Researcher: The target is a bacterial DUF2188 domain-containing protein, with this sequence: MSLSILQLVGSHGGWRLIDNGTPSFWFLEREQAMQIARVIADSRAGLRFIPTRIEAENDAGELELVASFP

The starting nanobody is: QVQLQESGGGLVQAGGSLRLSCTTSGFTFDDYLLSWFRQAPGEEREFVGAIDVRSGKTDYADSVKGRFTISRDNAKNTFYLQMNSLKTEDTAVYYCAAYDIVRDSASGSPVYWGQGTQVTVSS

Backbone model:
């Protein structure tokens, strides 16, 4: 069982969602990116019982854990 | 195997409406996040909105809230983007997308994209 990590990184003035190293969706606003990441993570944990974490870049460009599911 | 195809794009005057369709095959809606994106020349492919099929909850980019609505028809394997009160800045190629929420993969889940349909809003 792989560790499931979703990462939000700054990209082109917005935010890129990275799913276990694979780039995916781009969002203009961080709040929107966070909401979609939560939907994905909650579904993975709840439907497939795959613990999923969300990390997001802080102002210094460093990834921080911001949520865990469960 | 997973396939998506958009239709319904075209030219419309500002203030008008269009309904885009995304016909899908090769997957079960319940396991996927179904979404719409758009891309204008020289820009990133930008999130427009998504529907979480299991809960029925929708989420939209701020720029389209109140004007665009996502819906689905599971019997037709189709989901829709109803676009109302269109503005010239809504001009873009619109893509539907499917993302396997529950895929257990060390490389994460790929996004499956349609081919795109052009929407042009004139004043």
């Amino acid at each position: 069982m792989s560790l499931s990590i979703l990462q939000l990184v700054g990209s082109h003035g917005g935010w890129r969602l990275i799913d276990n190293g694979t780039p995916s969706f781009w969002f203009l606003e961080r709040e929107q990116a966070m909401q979609i990441a939560r939907v994905i993570a909650d579904s993975r944990a709840g439907l497939r019982f795959i613990p999923t974490r969300i990390e997001a870049e802080n102002d210094a460009g460093e990834l921080e854990l911001v949520a865990s599911f469960p | 195997q997973v396939q998506l195809q958009e239709s319904g794009g075209g030219l419309v005057q500002a203030g008008g409406s269009l309904r885009l369709s995304c016909t899908t095959s090769g997957f079960t809606f319940d396991d996927y996040l179904l979404s719409w994106f758009r891309q204008a020349p020289g820009e990133e492919r930008e999130f427009v909105g998504a529907i979480d099929v299991r809960s029925g909850k929708t989420d939209y980019a701020d720029s389209v809230k109140g004007r665009f609505t996502i819906s689905r028809d599971n019997a037709k394997n189709t989901f829709y983007l109803q676009m109302n009160s269109l503005k010239t800045e809504d001009t873009a190629v619109y893509y539907c997308a499917a993302y396997d929420i529950v895929r257990d993969s060390a490389s994460g889940s790929p996004v499956y994209w349609g081919q795109g349909t052009q929407v042009t809003v004139s004043s």

Modeller: All structures and binding outcomes here are computed predictions, not experimental measurements.

Researcher: Numbering each chain sequentially, what do the binder swaps D52A and R103Y do?

Modeller: D52 in CDR2 rests against target V39, and R103 in CDR3 grazes target R44. The mutant is predicted to bind more tightly and becomes the parent sequence. Both new residues touch those partners only lightly, while binder L33 gains contact with target F25, and binder V102 with target S43. Removing charges beside a valine and an arginine may help, but neither swap is tested alone.

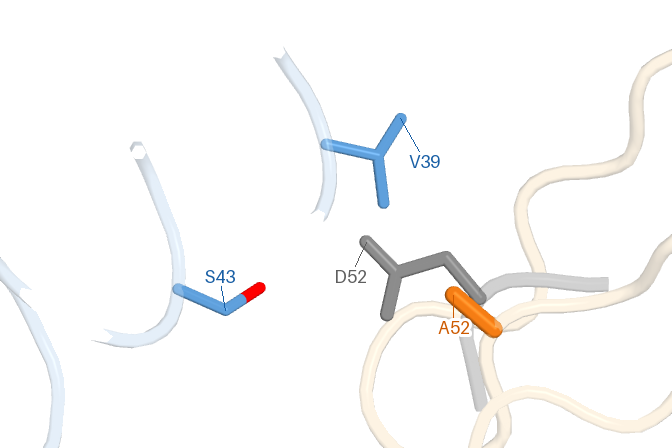
D52A near target V39 and S43, with the old side chain gray, the new one orange and target residues blue. Throughout, dashed lines are the polar contacts of just the one model drawn; the description keeps to bonds found in a majority of the models.

Researcher: What about V102D with S107M, both in CDR3?

Modeller: V102 lies against target S43, L47 and R48, and S107 makes a backbone hydrogen bond to target T22. This mutant scores far below the parent sequence. D102 forms a salt bridge with R48 but leaves the other two, and M107 loses the T22 bond. Binder D31 also loses its salt bridge to R48, so the new charge pair may merely replace an existing one.

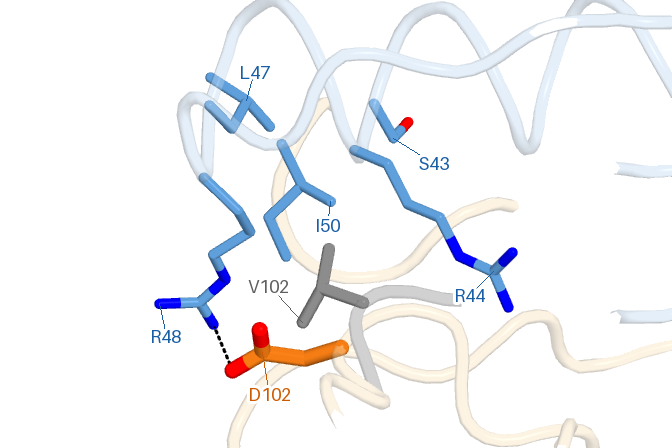
V102D with target S43, R44, L47, R48 and I50.

Researcher: And L33Y with S107Y?

Modeller: L33 in CDR1 touches target F25, and S107 bonds to target T22. The mutant is expected to be a much weaker binder. Y107 keeps that bond, but Y33 meets target I36 instead, and binder F47 loses its backbone pairing with target W26. Added bulk may disturb how the framework sits on that strand.

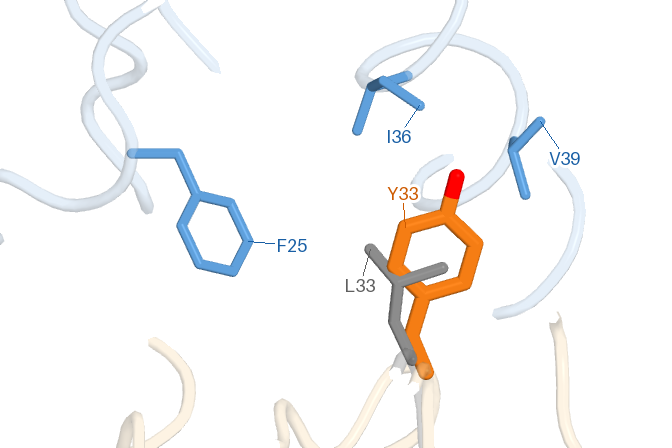
L33Y with target F25, I36 and V39.

Researcher: How do I101V and S105Y fare in CDR3?

Modeller: I101 contacts target I40 and S43 and has a backbone hydrogen bond to R44; S105 has one to target N20. By the model, this mutant is less likely to bind. V101 preserves the isoleucine's contacts, whereas Y105 only brushes N20, and binder D31 loses its bridge to target R48. Those missing polar links could explain the decline.

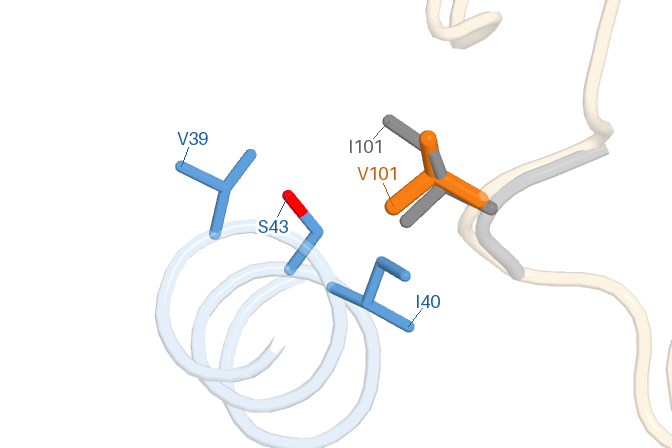
I101V with target V39, I40 and S43.

Researcher: Suppose I101W comes with G108Y?

Modeller: I101 sits on the target helix at I40, S43 and R44, while G108 skims target D19, N20 and T22. The mutant scores far below the parent sequence. No reliable bound arrangement emerges, so there are no new contacts to interpret. Two large rings may simply not fit.

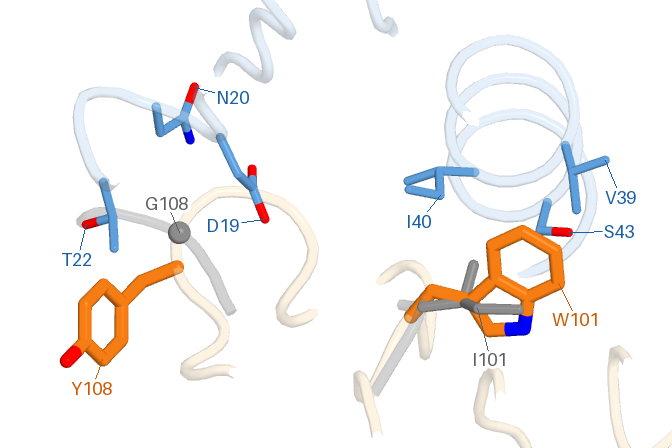
I101W and G108Y laid onto the parent sequence's pose, with target D19, N20, T22, V39, I40 and S43.

Researcher: What happens with L33I and S105Q?

Modeller: L33 leans on target F25, and S105 bonds through the backbone to target N20. The mutant is predicted to bind much more weakly. I33 moves to target V39 and I40, Q105 loses the N20 bond, and binder Y99 loses its hydrogen bond to target R44. Altered branching at 33 and a longer side chain at 105 may both upset the fit.

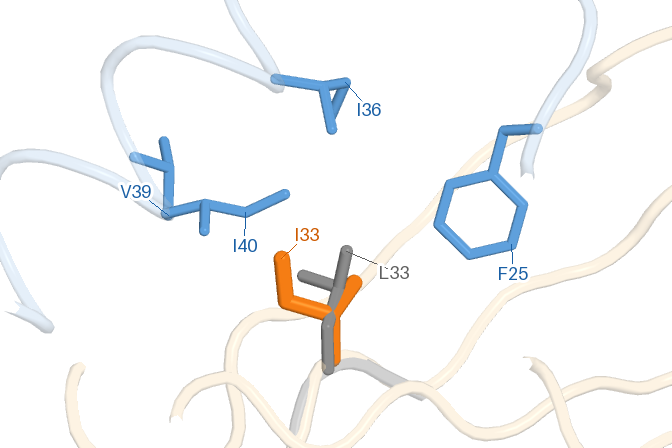
L33I with target F25, I36, V39 and I40.

Researcher: And R54F with S105E?

Modeller: R54 in CDR2 rests on target L47, and S105 has its bond to target N20. This mutant is expected to be a weaker binder. F54 still meets L47, but the N20 bond disappears. Although binder Y103 gains contacts, binder I101 and V102 lose some of their hold on the target helix, suggesting that CDR3 settles less favorably.

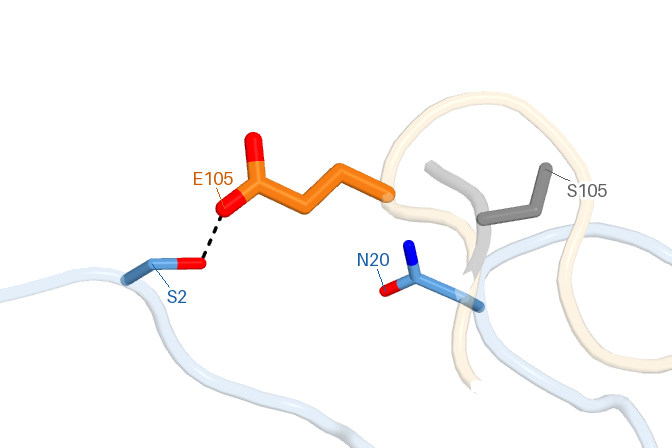
S105E with target S2 and N20.

Researcher: What do S35D and G108K do together?

Modeller: S35 in CDR1 just reaches target F25, and G108 lightly touches target D19, N20 and T22. The mutant is far less likely to bind, by the model. The binder shifts, leaving D35 against F25 and K108 without a steady partner, and binder F47 loses its backbone pairing with target W26. A carboxylate against a nonpolar ring is plausibly costly, as is losing glycine's flexibility.

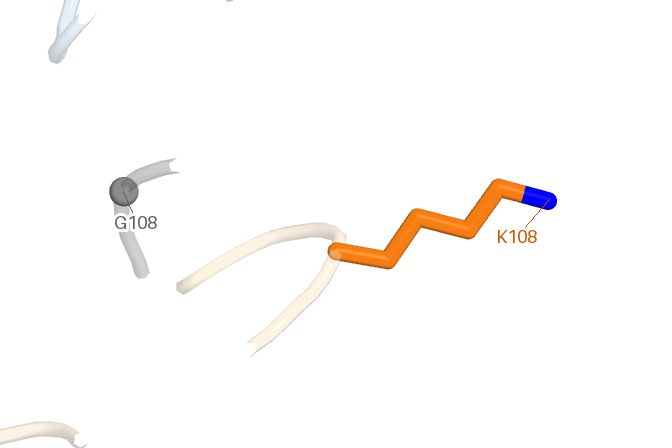
G108K, with the old binder laid onto the new pose.

Researcher: How about Y99H with S107E?

Modeller: Y99 in CDR3 hydrogen bonds to target D19 and R44 and lies against F25 and I40; S107 bonds to target T22. The pair scores far below the parent sequence. E107 keeps its backbone bond, and H99 keeps the nonpolar contacts but makes neither hydrogen bond. Histidine may be too short to reach D19, though the added charge at 107 could also matter.

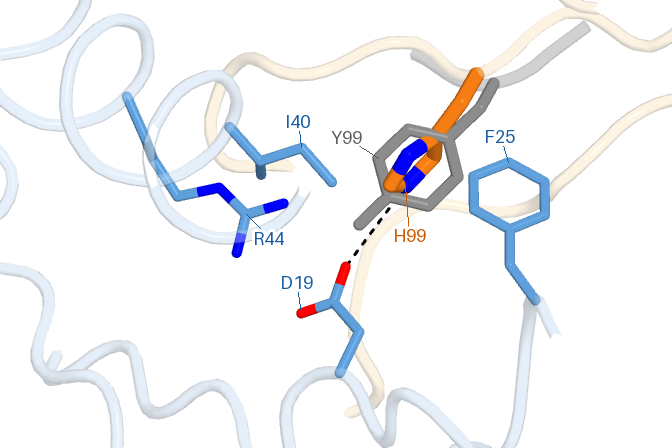
Y99H with target D19, F25, I40 and R44.

Researcher: And Y99R with S105Y?

Modeller: Y99 spans target D19, F25, I40 and R44, and S105 bonds to target N20. By the model, the mutant is much less likely to bind. Its placement is too uncertain for contacts to explain why. S105Y appears earlier in a milder loss, hinting that arginine contributes, but the accompanying swaps differ.

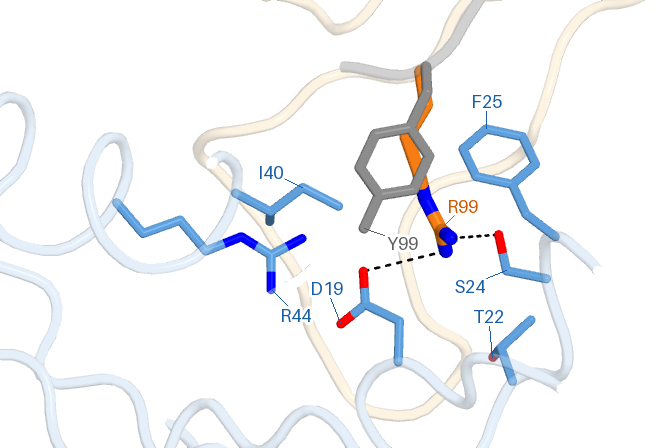
Y99R with target D19, T22, S24, F25, I40 and R44.

Researcher: What if V102D is paired with S107R?

Modeller: V102 covers target S43, L47 and R48, and S107 bonds to target T22. This mutant is predicted to bind far more weakly. D102 again keeps only R48, with a salt bridge, and binder D104 loses target S2 and I50. The T22 bond survives this time, which points toward lost valine packing as a problem shared by both V102D mutants.

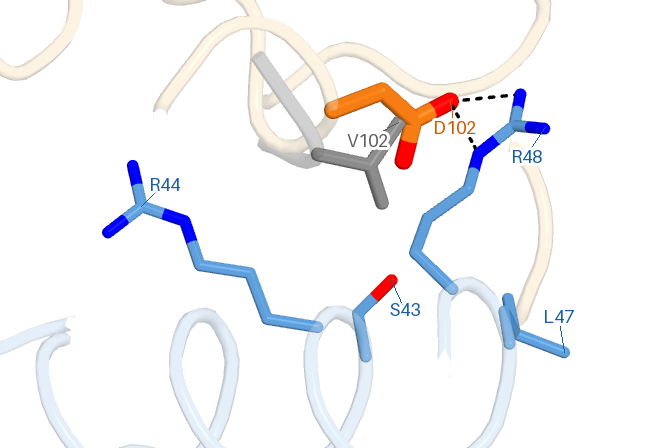
V102D with target S43, R44, L47 and R48.

Researcher: What does S35V do alone?

Modeller: S35 has only glancing contact with target F25. The mutant scores below the parent sequence. V35 sits against F25, but binder L33 loses that ring, binder Y99 its bond to target R44, and binder I101 its contact with target I40. Despite some new contacts nearby, the larger side chain seems to displace useful neighbors.

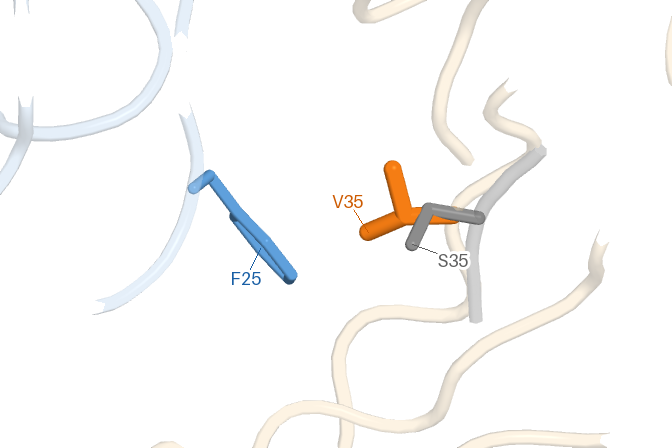
S35V with target F25.

Researcher: And D59E with A106S?

Modeller: D59 in CDR2 grazes target Q35 and I36, and A106 in CDR3 brushes target N20. The mutant is expected to be a stronger binder and becomes the parent sequence. E59 now lies firmly against Q35 and I36, while S106 still hardly meets N20. Glutamate's extra methylene probably provides the reach to that helix.

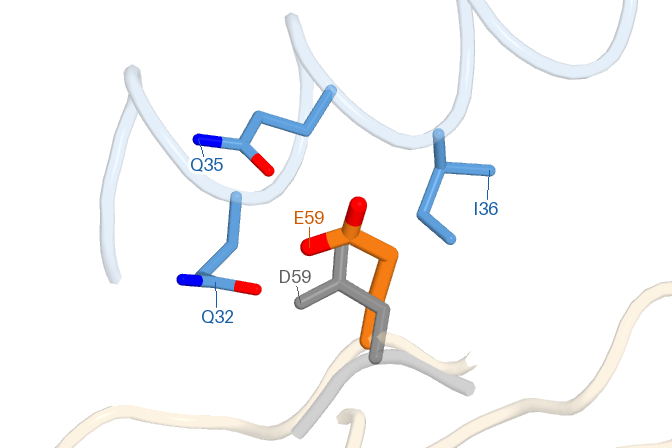
D59E with target Q32, Q35 and I36.

Researcher: What happens with E59D, leaving S106 in place?

Modeller: E59 rests along target Q35 and I36. The reversal is predicted to bind more weakly, so E59 stays. D59 trades that packing for a hydrogen bond to target Q32. This isolates position 59 and suggests that the longer side chain's packing is worth more than the bond.

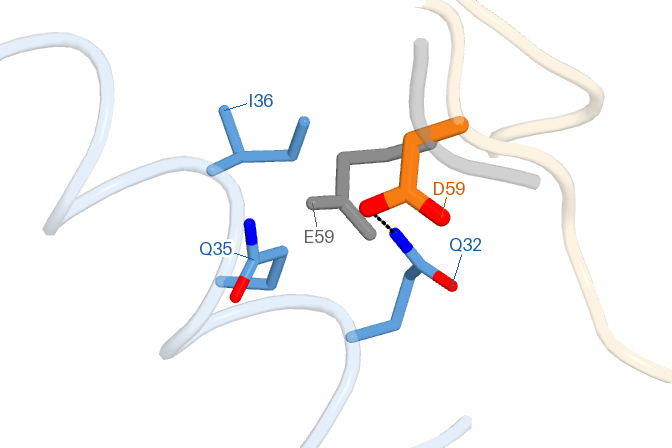
E59D with target Q32, Q35 and I36.

Researcher: What about Y99K by itself?

Modeller: Y99 hydrogen bonds to target D19 and R44 and contacts F25 and I40. The mutant scores above the parent sequence and replaces it. K99 retains F25 and I40 and forms a salt bridge with D19, to which binder S109 adds a hydrogen bond. Lysine's flexible carbon chain apparently supplies the packing while its tip reaches the acid, outweighing the like charge of nearby R44. Arginine's broader tip may fit less well, though it is never tested alone.

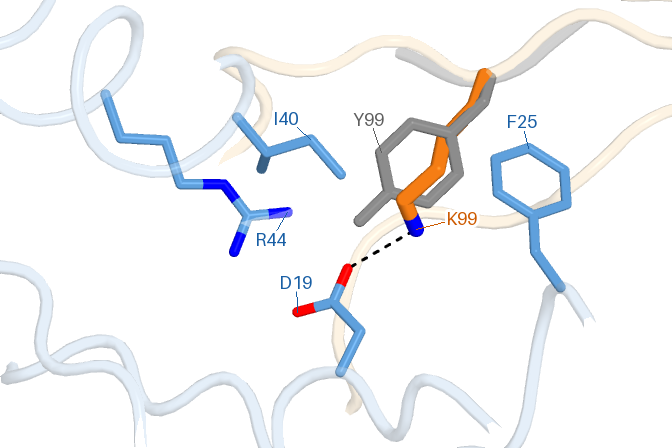
Y99K with target D19, F25, I40 and R44.

Researcher: With K99 present, how does E59D fare?

Modeller: E59 still contacts target Q35 and I36. The mutant is expected to be a weaker binder. D59 holds only I36, and binder L33 loses its own contact with that residue. Shorter reach is again the likely cause, since the charge is unchanged.

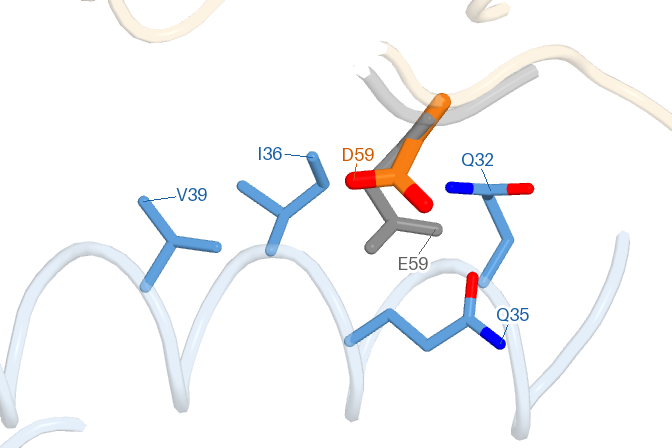
E59D with target Q32, Q35, I36 and V39.

Researcher: And S106N?

Modeller: S106 only skims target N20. The mutant scores about level with the parent sequence, which keeps its serine. N106 touches N20 just as lightly, so this position seems to contribute little.

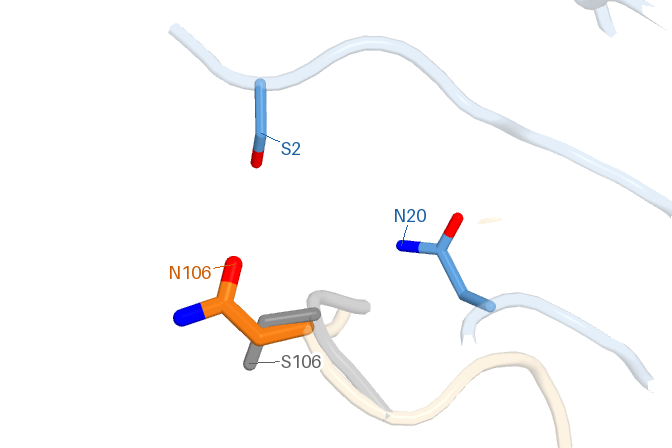
S106N with target S2 and N20.

Researcher: Which design is best overall?

Modeller: The one carrying D52A, D59E, Y99K, R103Y and A106S. It is predicted to bind far more tightly than the start, with a confidently modelled interface. Its sequence is: QVQLQESGGGLVQAGGSLRLSCTTSGFTFDDYLLSWFRQAPGEEREFVGAIAVRSGKTEYADSVKGRFTISRDNAKNTFYLQMNSLKTEDTAVYYCAAKDIVYDSSSGSPVYWGQGTQVTVSS

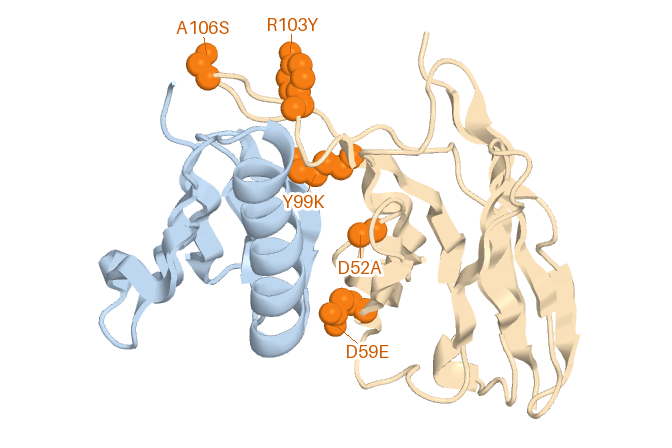
The whole final complex, with the target pale blue, the binder pale orange and side chains that differ from the start as orange spheres.

Researcher: What does this target want from a binder?

Modeller: The predictions favor nonpolar cover for target F25 from binder L33, F37, V111 and W113, with binder F47 pairing its backbone with target W26. Along the target helix, they favor aliphatic I101 and V102 on the binder, and glutamate over aspartate at binder position 59. At binder 99, lysine combines packing with a salt bridge to target D19. Binder D31 and E44 add bridges to target R48 and R16, while binder serines 105, 107 and 109 make backbone bonds to target N20, T22 and D19. Binder A52 and Y103 are supported only as a pair.

The predictions disfavor aspartate at binder 102, replacing L33 or S105, enlarging S35, and bulky residues at 101 and 108, although most of that evidence comes from paired swaps. A new salt bridge or hydrogen bond tends not to be favored here when it costs existing packing.